# Mutating a minibinder against a Planctomycetaceae tetratricopeptide repeat protein

Target sequence: MREIGVGIRIDVNEGLSFTGIEEVNGLINRGGIVTSIEPGGAIMRKLGEDEDNVRLTLSGCEMKVLVDDSAVESSPETLEHNRLYKEGSDLISPYMQLVNRDSLPGDSPMARERLERGIDLLNQAISINPANWAAHWIVGKAHQVLGDPENACEAFGKSFALQKGNPDVAREYMFECLKLGRAAKGIAAARQAVTTKPDDAGLIANLALALLIGGKLDEAADTVHKALAIAPTDQISHNLKEMIADVQAGHRAQPSNMAELNAK

Starting binder, 83 residues: SQIPEFQEAHRRLMGMKPKNPQTITIWIHLLKLLLLMTQVFYPNALYETKDPKKRAKVIKDHTELIRLTKEEIKKAKEELANS

Structure prediction before any mutation:
């Protein structure tokens, strides 16, 4: 059930307006059923007063229209958003099987064209519904595949802001931040993921990696130790522990981004 | 006086007359709201108007709008009854 105020208003500055009629008619035209129409109230405005009297005028009247919206079809805007989202997603999905977050190999002009068109369609869907975190995420994946870390980071950042409770979103945003040397943002994303799943050794190891790149060496060491306490045989966490120790000892240069992890 | 605004509301309502029985029902209630507003403020408009020529215009404008609005409500109710 939806309650819609429908009425007439006369504003001193804005003049005559109707309220709610387009909304209620839109619902009816899409299958809504009016169940009641009730008095809503009068809107009064003060014209003046003296010692004994207040002068008022009626500046509006409304009614309450109750609509059963249980059978209402999706709006034209929602249908257009869903179409754009599906088409864009379908163009990008064959390339989203990312191993190691790699980009397209070599010269791939047809794949690039499909990815760019998919991004365009998803951006049109986002213009209709900016809160679609999944659309932002798929745009991020497409840019990641295109080898465009600046735009990937931006799209994953928007997805993360809308869906902080999804550790896969947080992980993608963290890695793109770390590629670009944006360690503070990478650490924040990694911490949020650990908050969501505090006993996940992989997420804790990711936080340790972000802390290492951020130069927070003592915290990185403590954090990787926690990951190893949960998963003692994880080789990735052991390698990270040694790397952190080597940087602490001055045997290895402080990395400032993901690429520098391979430097000695 | 608010009569020019009420006359404008009537003109806009005439231009948005729907065909669906449920939307016609809503439209009729909007006409009833306009009728109520016109009837409530007619005595005030007349009381505040002292010039005899202006008072004649106040009477004419309000009574004509009331008549037209009642006529349209009656027509629309008959249309619903026959649909």
């Amino acid at each position: 059930m939806r309650e819609i105020g429908v009425g007439i208003r006369i504003d001193v500055n804005e003049g005559l307006s109707f309220t709610g009629i387009e909304e209620v008619n839109g619902l009816i035209n899409r299958g809504g059923i009016v169940t009641s129409i009730e008095p809503g109230g009068a809107i009064m405005r003060k014209l003046g007063e003296d010692e004994d009297n207040v002068r008022l005028t009626l500046s509006g009247c409304e009614m309450k229209v109750l609509v059963d919206d249980s059978a209402v079809e999706s709006s034209p805007e929602t249908l257009e958003h869903n179409r754009l989202y599906k088409e864009g997603s379908d163009l990008i999905s064959p390339y989203m099987q990312l191993v190691n977050r790699d980009s397209l190999p070599g010269d791939s002009p047809m794949a690039r064209e499909r990815l760019e068109r998919g991004i365009d369609l998803l951006n049109q869907a986002i213009s209709i519904n900016p809160a679609n975190w999944a659309a932002h995420w798929i745009v991020g994946k497409a840019h990641q595949v295109l080898g465009d870390p600046e735009n990937a980071c931006e799209a994953f950042g928007k997805s993360f802001a809308l869906q902080k409770g999804n550790p896969d979103v947080a992980r993608e945003y963290m890695f793109e931040c770390l590629k670009l040397g944006r360690a503070a943002k990478g650490i924040a994303a990694a911490r949020q993921a650990v908050t969501t799943k505090p006993d996940d050794a992989g997420l804790i190891a990711n936080l340790a990696l972000a802390l290492l790149i951020g130069g927070k060496l003592d915290e990185a060491a403590d954090t990787v130790h926690k990951a190893l306490a949960i998963a003692p045989t994880d080789q990735i966490s052991h390698n990270l522990k040694e790397m952190i120790a080597d940087v602490q000892a001055g045997h290895r240069a402080q990395p400032s981004n993901m690429a520098e992890l391979n430097a000695k | 006086s608010q009569i020019p605004e009420f006359q404008e509301a009537h003109r806009r309502l005439m231009g948005m007359k729907p065909k669906n029985p449920q939307t016609i029902t809503i439209w009729i209630h909007l006409l009833k709201l306009l009728l109520l507003m016109t009837q409530v403020f007619y005595p005030n408009a007349l009381y505040e108007t002292k010039d005899p020529k202006k008072r004649a215009k106040v009477i004419k404008d309000h009574t004509e709008l009331i008549r037209l609005t009642k006529e349209e409500i009656k027509k629309a109710k008959e249309e619903l009854a026959n649909s």

## The site

The site on this tetratricopeptide repeat protein consists mostly of strands rich in hydrophobic side chains, with a helix contributing Ile21, Val24, Asn25 and Ile28. Binder helix 1 lies against target Ile10, Leu16 and Phe18. Binder helix 2 runs from Gln22, beside target Ile28, to Glu48, which forms a salt bridge with target Arg55.

All structures and outcomes here are computed predictions about the interface, not measurements. Each mutant is made from, and compared with, the best design so far, called the parent. Mutations are always in the binder.

## R12S and M37V

In silico, R12S with M37V should sharply lower affinity for the target. In the parent, Arg12 lies against target Leu16 and Phe18, while Met37 reaches target Ile8, Ile10, Leu58, Gly60 and Cys61. The mutant cannot be placed reliably on the target. Both shorter side chains may leave gaps, but their effects cannot be separated.

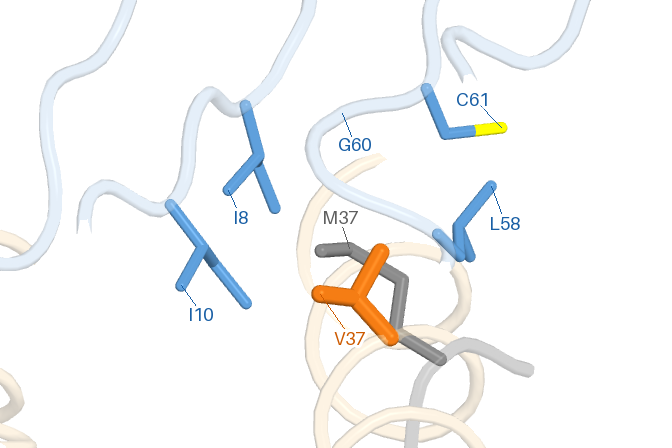
M37V, with the old side chain in gray, the new one in orange, and target Ile8, Ile10, Leu58, Gly60 and Cys61 in blue. Here and below, any dashes link polar atoms that lie close in one sampled model; the text counts only contacts that most of the models share.

## E8M and Q22Y

The takeaway for E8M with Q22Y is that predicted binding deteriorates severely. The parent's Glu8 touches target Leu16, and its Gln22 meets target Ile28 and hydrogen-bonds to the backbone of Gly32 and Val34. The mutant yields no trustworthy complex. Tyrosine is unlikely to reproduce the bonding geometry of an amide, though either mutation could be responsible.

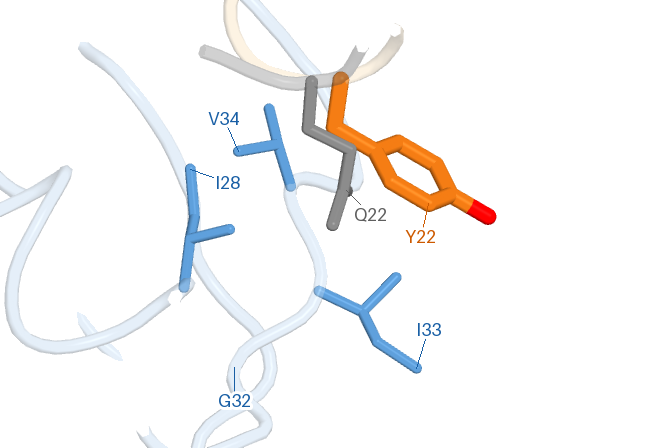
Q22Y beside target Ile28, Gly32, Ile33 and Val34.

## T23M

The T23M variant probably binds the target better, according to the prediction. Near the start of binder helix 2, threonine and methionine both contact target Asn25 and Ile28. Nearby, binder Ile26 trades target Ile37 and Val65 for Val24. A longer, nonpolar side chain plausibly covers the target helix more fully. This mutant becomes the parent.

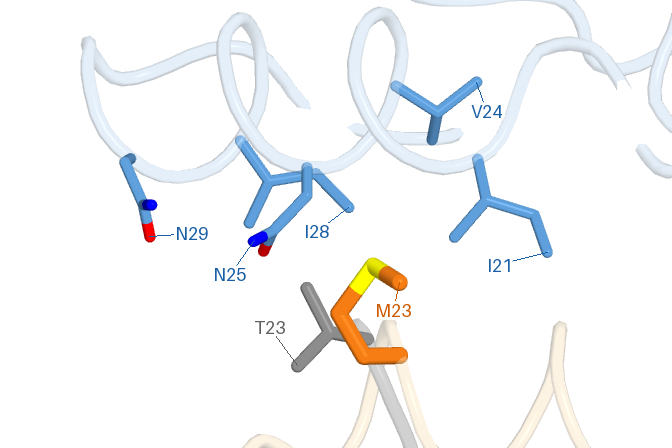
T23M with target Ile21, Val24, Asn25, Ile28 and Asn29.

## A9G

The binder bearing A9G is expected to stick to the target far worse than the parent. Ala9 in helix 1 rests on target Leu16, whereas glycine only grazes Leu16 and Phe18. Binder Glu5 loses target Ile10, and binder Glu8 and Arg12 stop packing against Leu16, although binder Phe6, Leu30 and Met37 gain contacts. Losing the methyl group may let this helix settle differently.

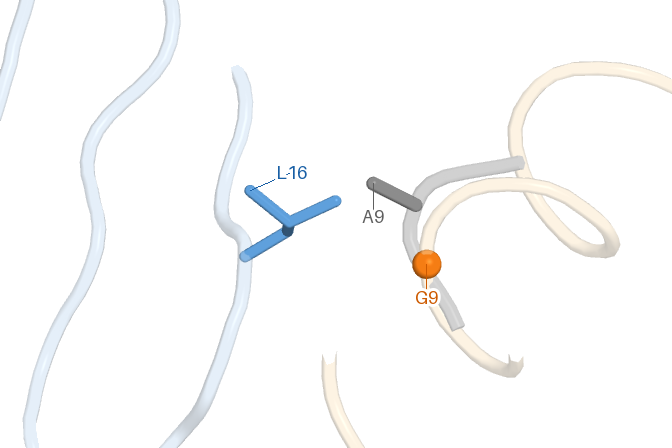
A9G near target Leu16, with the old binder laid onto the new pose.

## Q22L

Q22L renders the binder much less potent in predicted binding. The parent's Gln22 contacts target Ile28 and Val34 and hydrogen-bonds to the Val34 backbone. With leucine, no dependable binding arrangement emerges. This single mutation suggests that the amide matters, since a hydrocarbon cannot satisfy a polar backbone group. The earlier mutant containing Q22Y fits that reading.

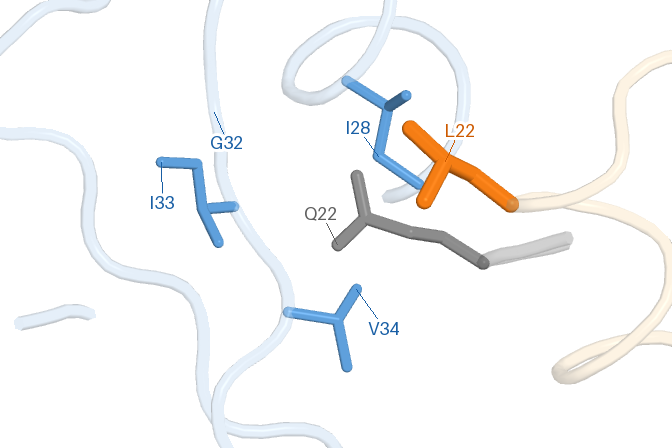
Q22L beside target Ile28, Gly32, Ile33 and Val34.

## F6L

F6L appears beneficial to modelled binding. Leucine keeps phenylalanine's contact from helix 1 to target Ile10. Binder Met37 also picks up Ile10, while binder Arg12 loses a hydrogen bond to the backbone of target Leu16. The smaller side chain may let both helices fit more snugly around Ile10. F6L joins T23M in the parent.

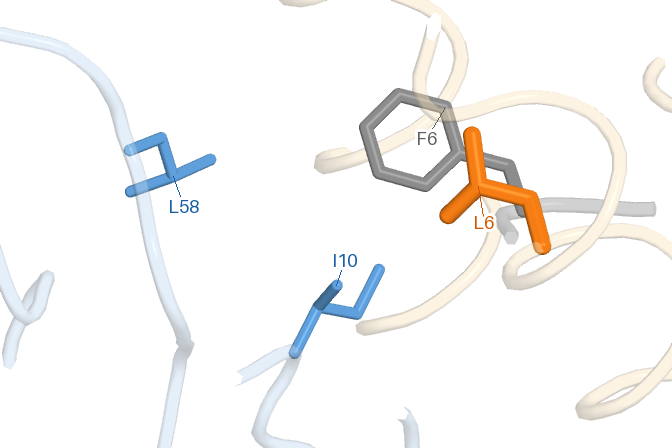
F6L with target Ile10 and Leu58.

## A9G alongside Leu6

In silico, A9G on this parent should leave affinity about the same. Glycine again replaces alanine's contact with target Leu16 by a light touch on Leu16 and Phe18, and binder Glu8 loses Leu16. This time, binder Arg12 gains a hydrogen bond to the Leu16 backbone and binder Leu34 reaches target Ile8, which may compensate.

The two parents tested with A9G differ only at position 6, so a mutation's predicted cost can depend on its neighbors. The parent keeps Ala9.

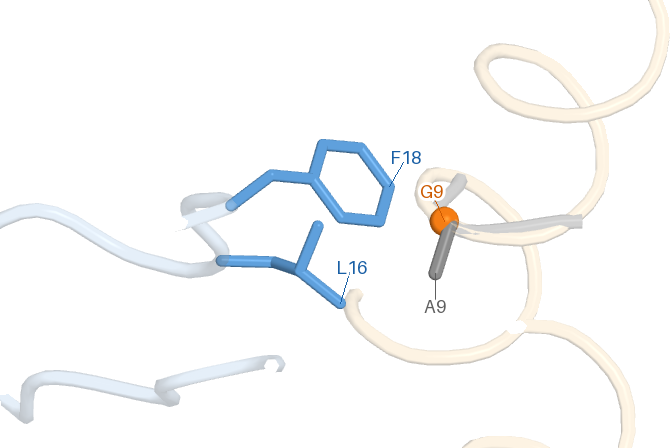
A9G with target Leu16 and Phe18.

## A9Y

For A9Y, the takeaway is a steep decline in computed binding. Where the binder's alanine meets only target Leu16, tyrosine reaches Ile8, Leu16 and Phe18. Binder Met16 gains target Ile21, while binder Leu30 loses target Val6. Touching more residues need not mean fitting better: the ring may crowd a space suited to a small side chain.

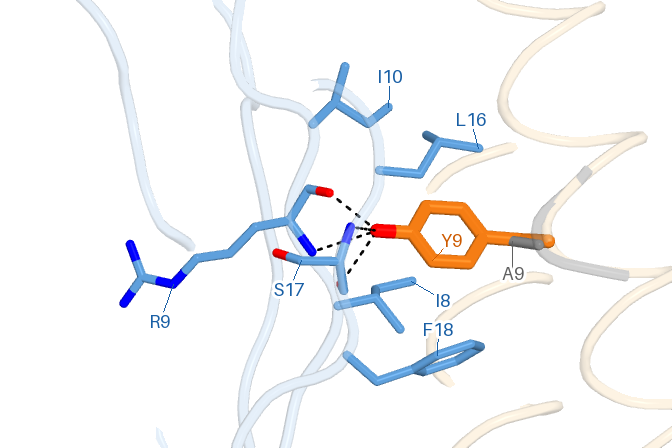
A9Y among target residues including Ile8, Ile10, Leu16 and Phe18.

## L6R and L33P

The variant with L6R and L33P is predicted to bind far worse. In the parent, Leu6 contacts target Ile10, and Leu33 lies across target Cys61, Glu62 and Met63. The mutant's position on the target is uncertain. Arginine brings charge to a hydrophobic contact, and proline tends to break a helix, so either or both could account for the loss.

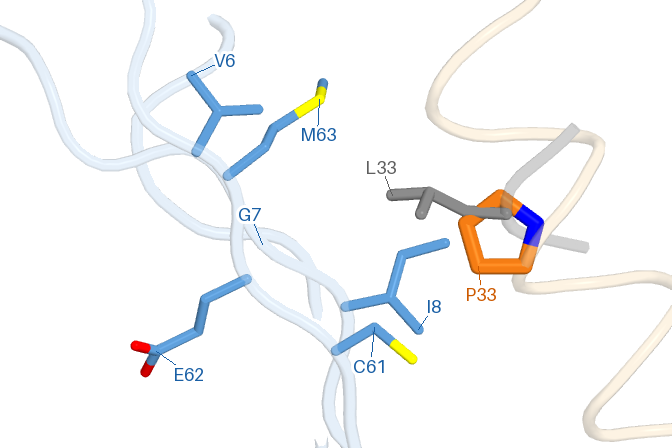
L33P with target Val6 through Ile8 and Cys61 through Met63.

## L34R

The binder bearing L34R is expected to hold the target much more weakly than the parent does. Leu34 in helix 2 only brushes target Ile8, yet the arginine mutant has no reliable docked structure. That light contact explains little. One possibility is that a long, charged side chain is hard to accommodate beside this hydrophobic surface.

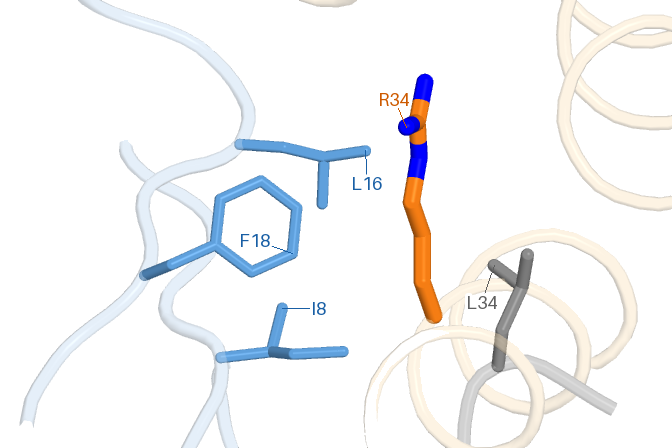
L34R near target Ile8, Leu16 and Phe18.

## L13F

L13F renders the design a far weaker binder in the prediction. Leu13 in helix 1 sits against target Phe18. Phenylalanine keeps that contact and adds target Ile8, while binder Met16 loses Phe18. The contacts alone do not explain so large a drop, though the rigid ring may be too bulky here.

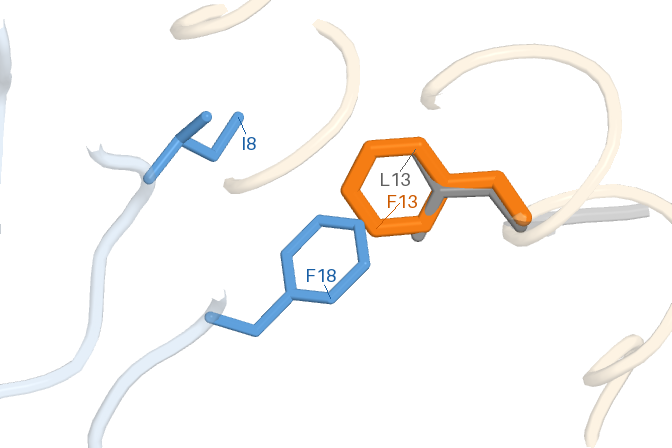
L13F with target Ile8 and Phe18.

## N20W

N20W appears strongly detrimental to computed binding. Asn20, in the loop before binder helix 2, just skims target Ile28, and tryptophan finds no consistent partner. Binder Gln22 loses both its contact with target Ile28 and its hydrogen bond to Gly32, and binder Ile26 loses target Val24. The damage may be indirect, with an altered loop unseating the start of the helix.

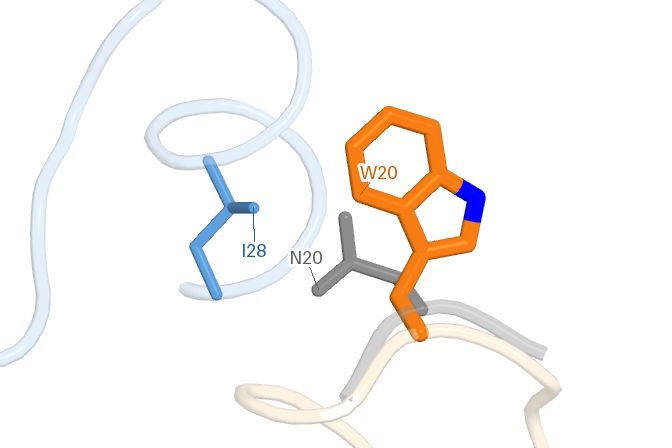
N20W near target Ile28.

## R12T

In silico, R12T should not appreciably alter affinity. Arg12 in helix 1 spans target Leu16 and Phe18, whereas threonine retains only Phe18. Binder Met16 also loses Phe18. Arginine's length and charge therefore seem dispensable in this parent, but the mutation brings no gain and is not carried forward.

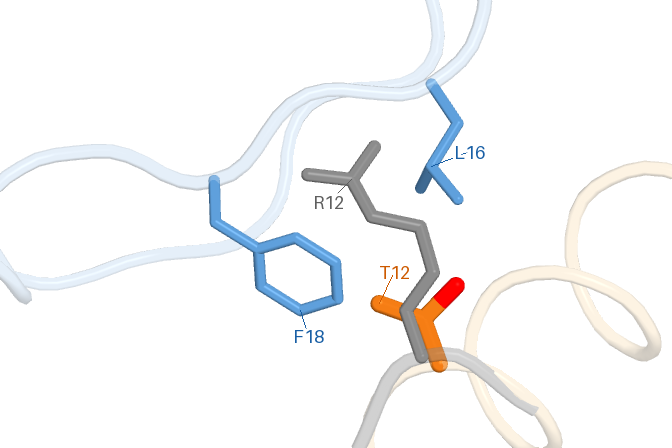
R12T with target Leu16 and Phe18.

## L33M

The takeaway for L33M is that predicted binding holds steady. Methionine preserves leucine's contacts with target Cys61, Glu62 and Met63 and adds Gly7. Meanwhile, binder Met16, Ile26 and Leu30 lose target Phe18, Val24 and Met63, respectively. Another hydrophobic, helix-friendly residue seems acceptable here, but the parent keeps Leu33.

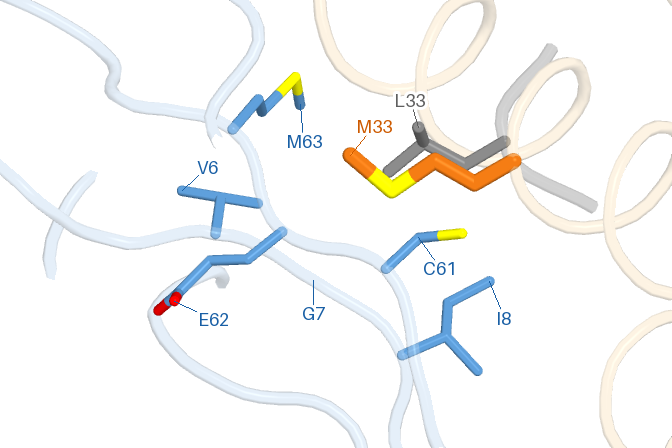
L33M among target residues including Gly7, Cys61, Glu62 and Met63.

## W27K and F41D

As modelled, the variant with W27K and F41D probably binds better. Both positions are in binder helix 2. Neither tryptophan nor lysine at 27 makes a lasting target contact. Phe41 leans on target Leu58, whereas aspartate only grazes Thr57. Binder Gln2 gains contacts with target Ile10 and Ser59 and a hydrogen bond to the Leu58 backbone, while binder Met16 loses target Phe18.

Removing the ring at 41 may make room for Gln2, but neither mutation is tested alone, so the credit belongs to the pair. Both are carried forward.

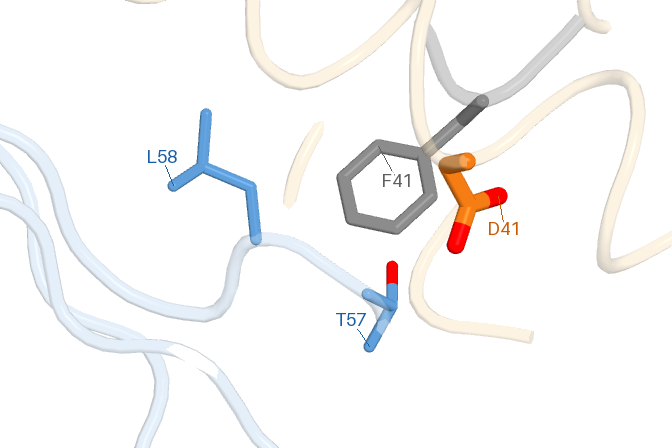
F41D with target Thr57 and Leu58.

## The resulting design

The best design carries F6L, T23M, W27K and F41D. It is predicted to bind far better than the start, and its interface is modelled with confidence.

Final sequence: SQIPELQEAHRRLMGMKPKNPQMITIKIHLLKLLLLMTQVDYPNALYETKDPKKRAKVIKDHTELIRLTKEEIKKAKEELANS

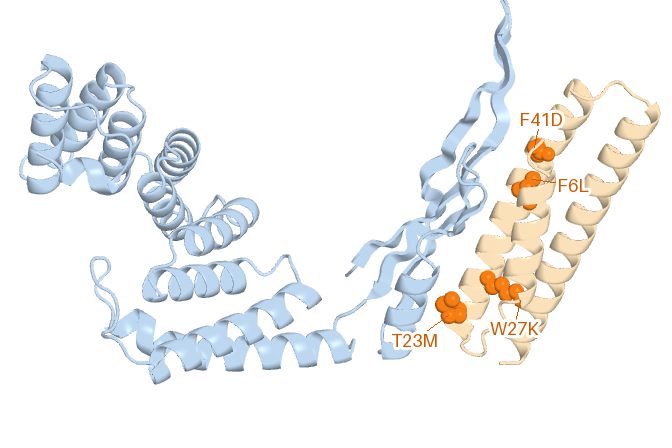
The final complex, with the target in pale blue, the binder in pale orange, and side chains that differ from the start as orange spheres.

## What this target wants from a binder

Along binder helix 1, the predictions favor modestly sized nonpolar side chains: Leu6 on target Ile10, Ala9 on target Leu16 and Leu13 on target Phe18. Aromatic rings fare worse at all three, and glycine at 9 is tolerated with Leu6 but not with Phe6. Position 12 accepts arginine or threonine.

On binder helix 2, they favor Gln22 for bonding to the target backbone, methionine at 23 against the target helix, and leucine or methionine at 33. Lys27 and Asp41 are preferred as a pair over the original aromatics. In the final model, binder Ile26, Leu30 and Met37 cover the hydrophobic strands, while binder Gln2, Asn44 and Glu48 add polar links, although none of these is tested alone.

The predictions argue against leucine at binder position 22, tryptophan at 20 and arginine at 34, as well as the pairing of Arg6 with Pro33. Overall, they favor close hydrophobic fit without excess bulk, with hydrogen bonds to the target backbone at both ends of the site.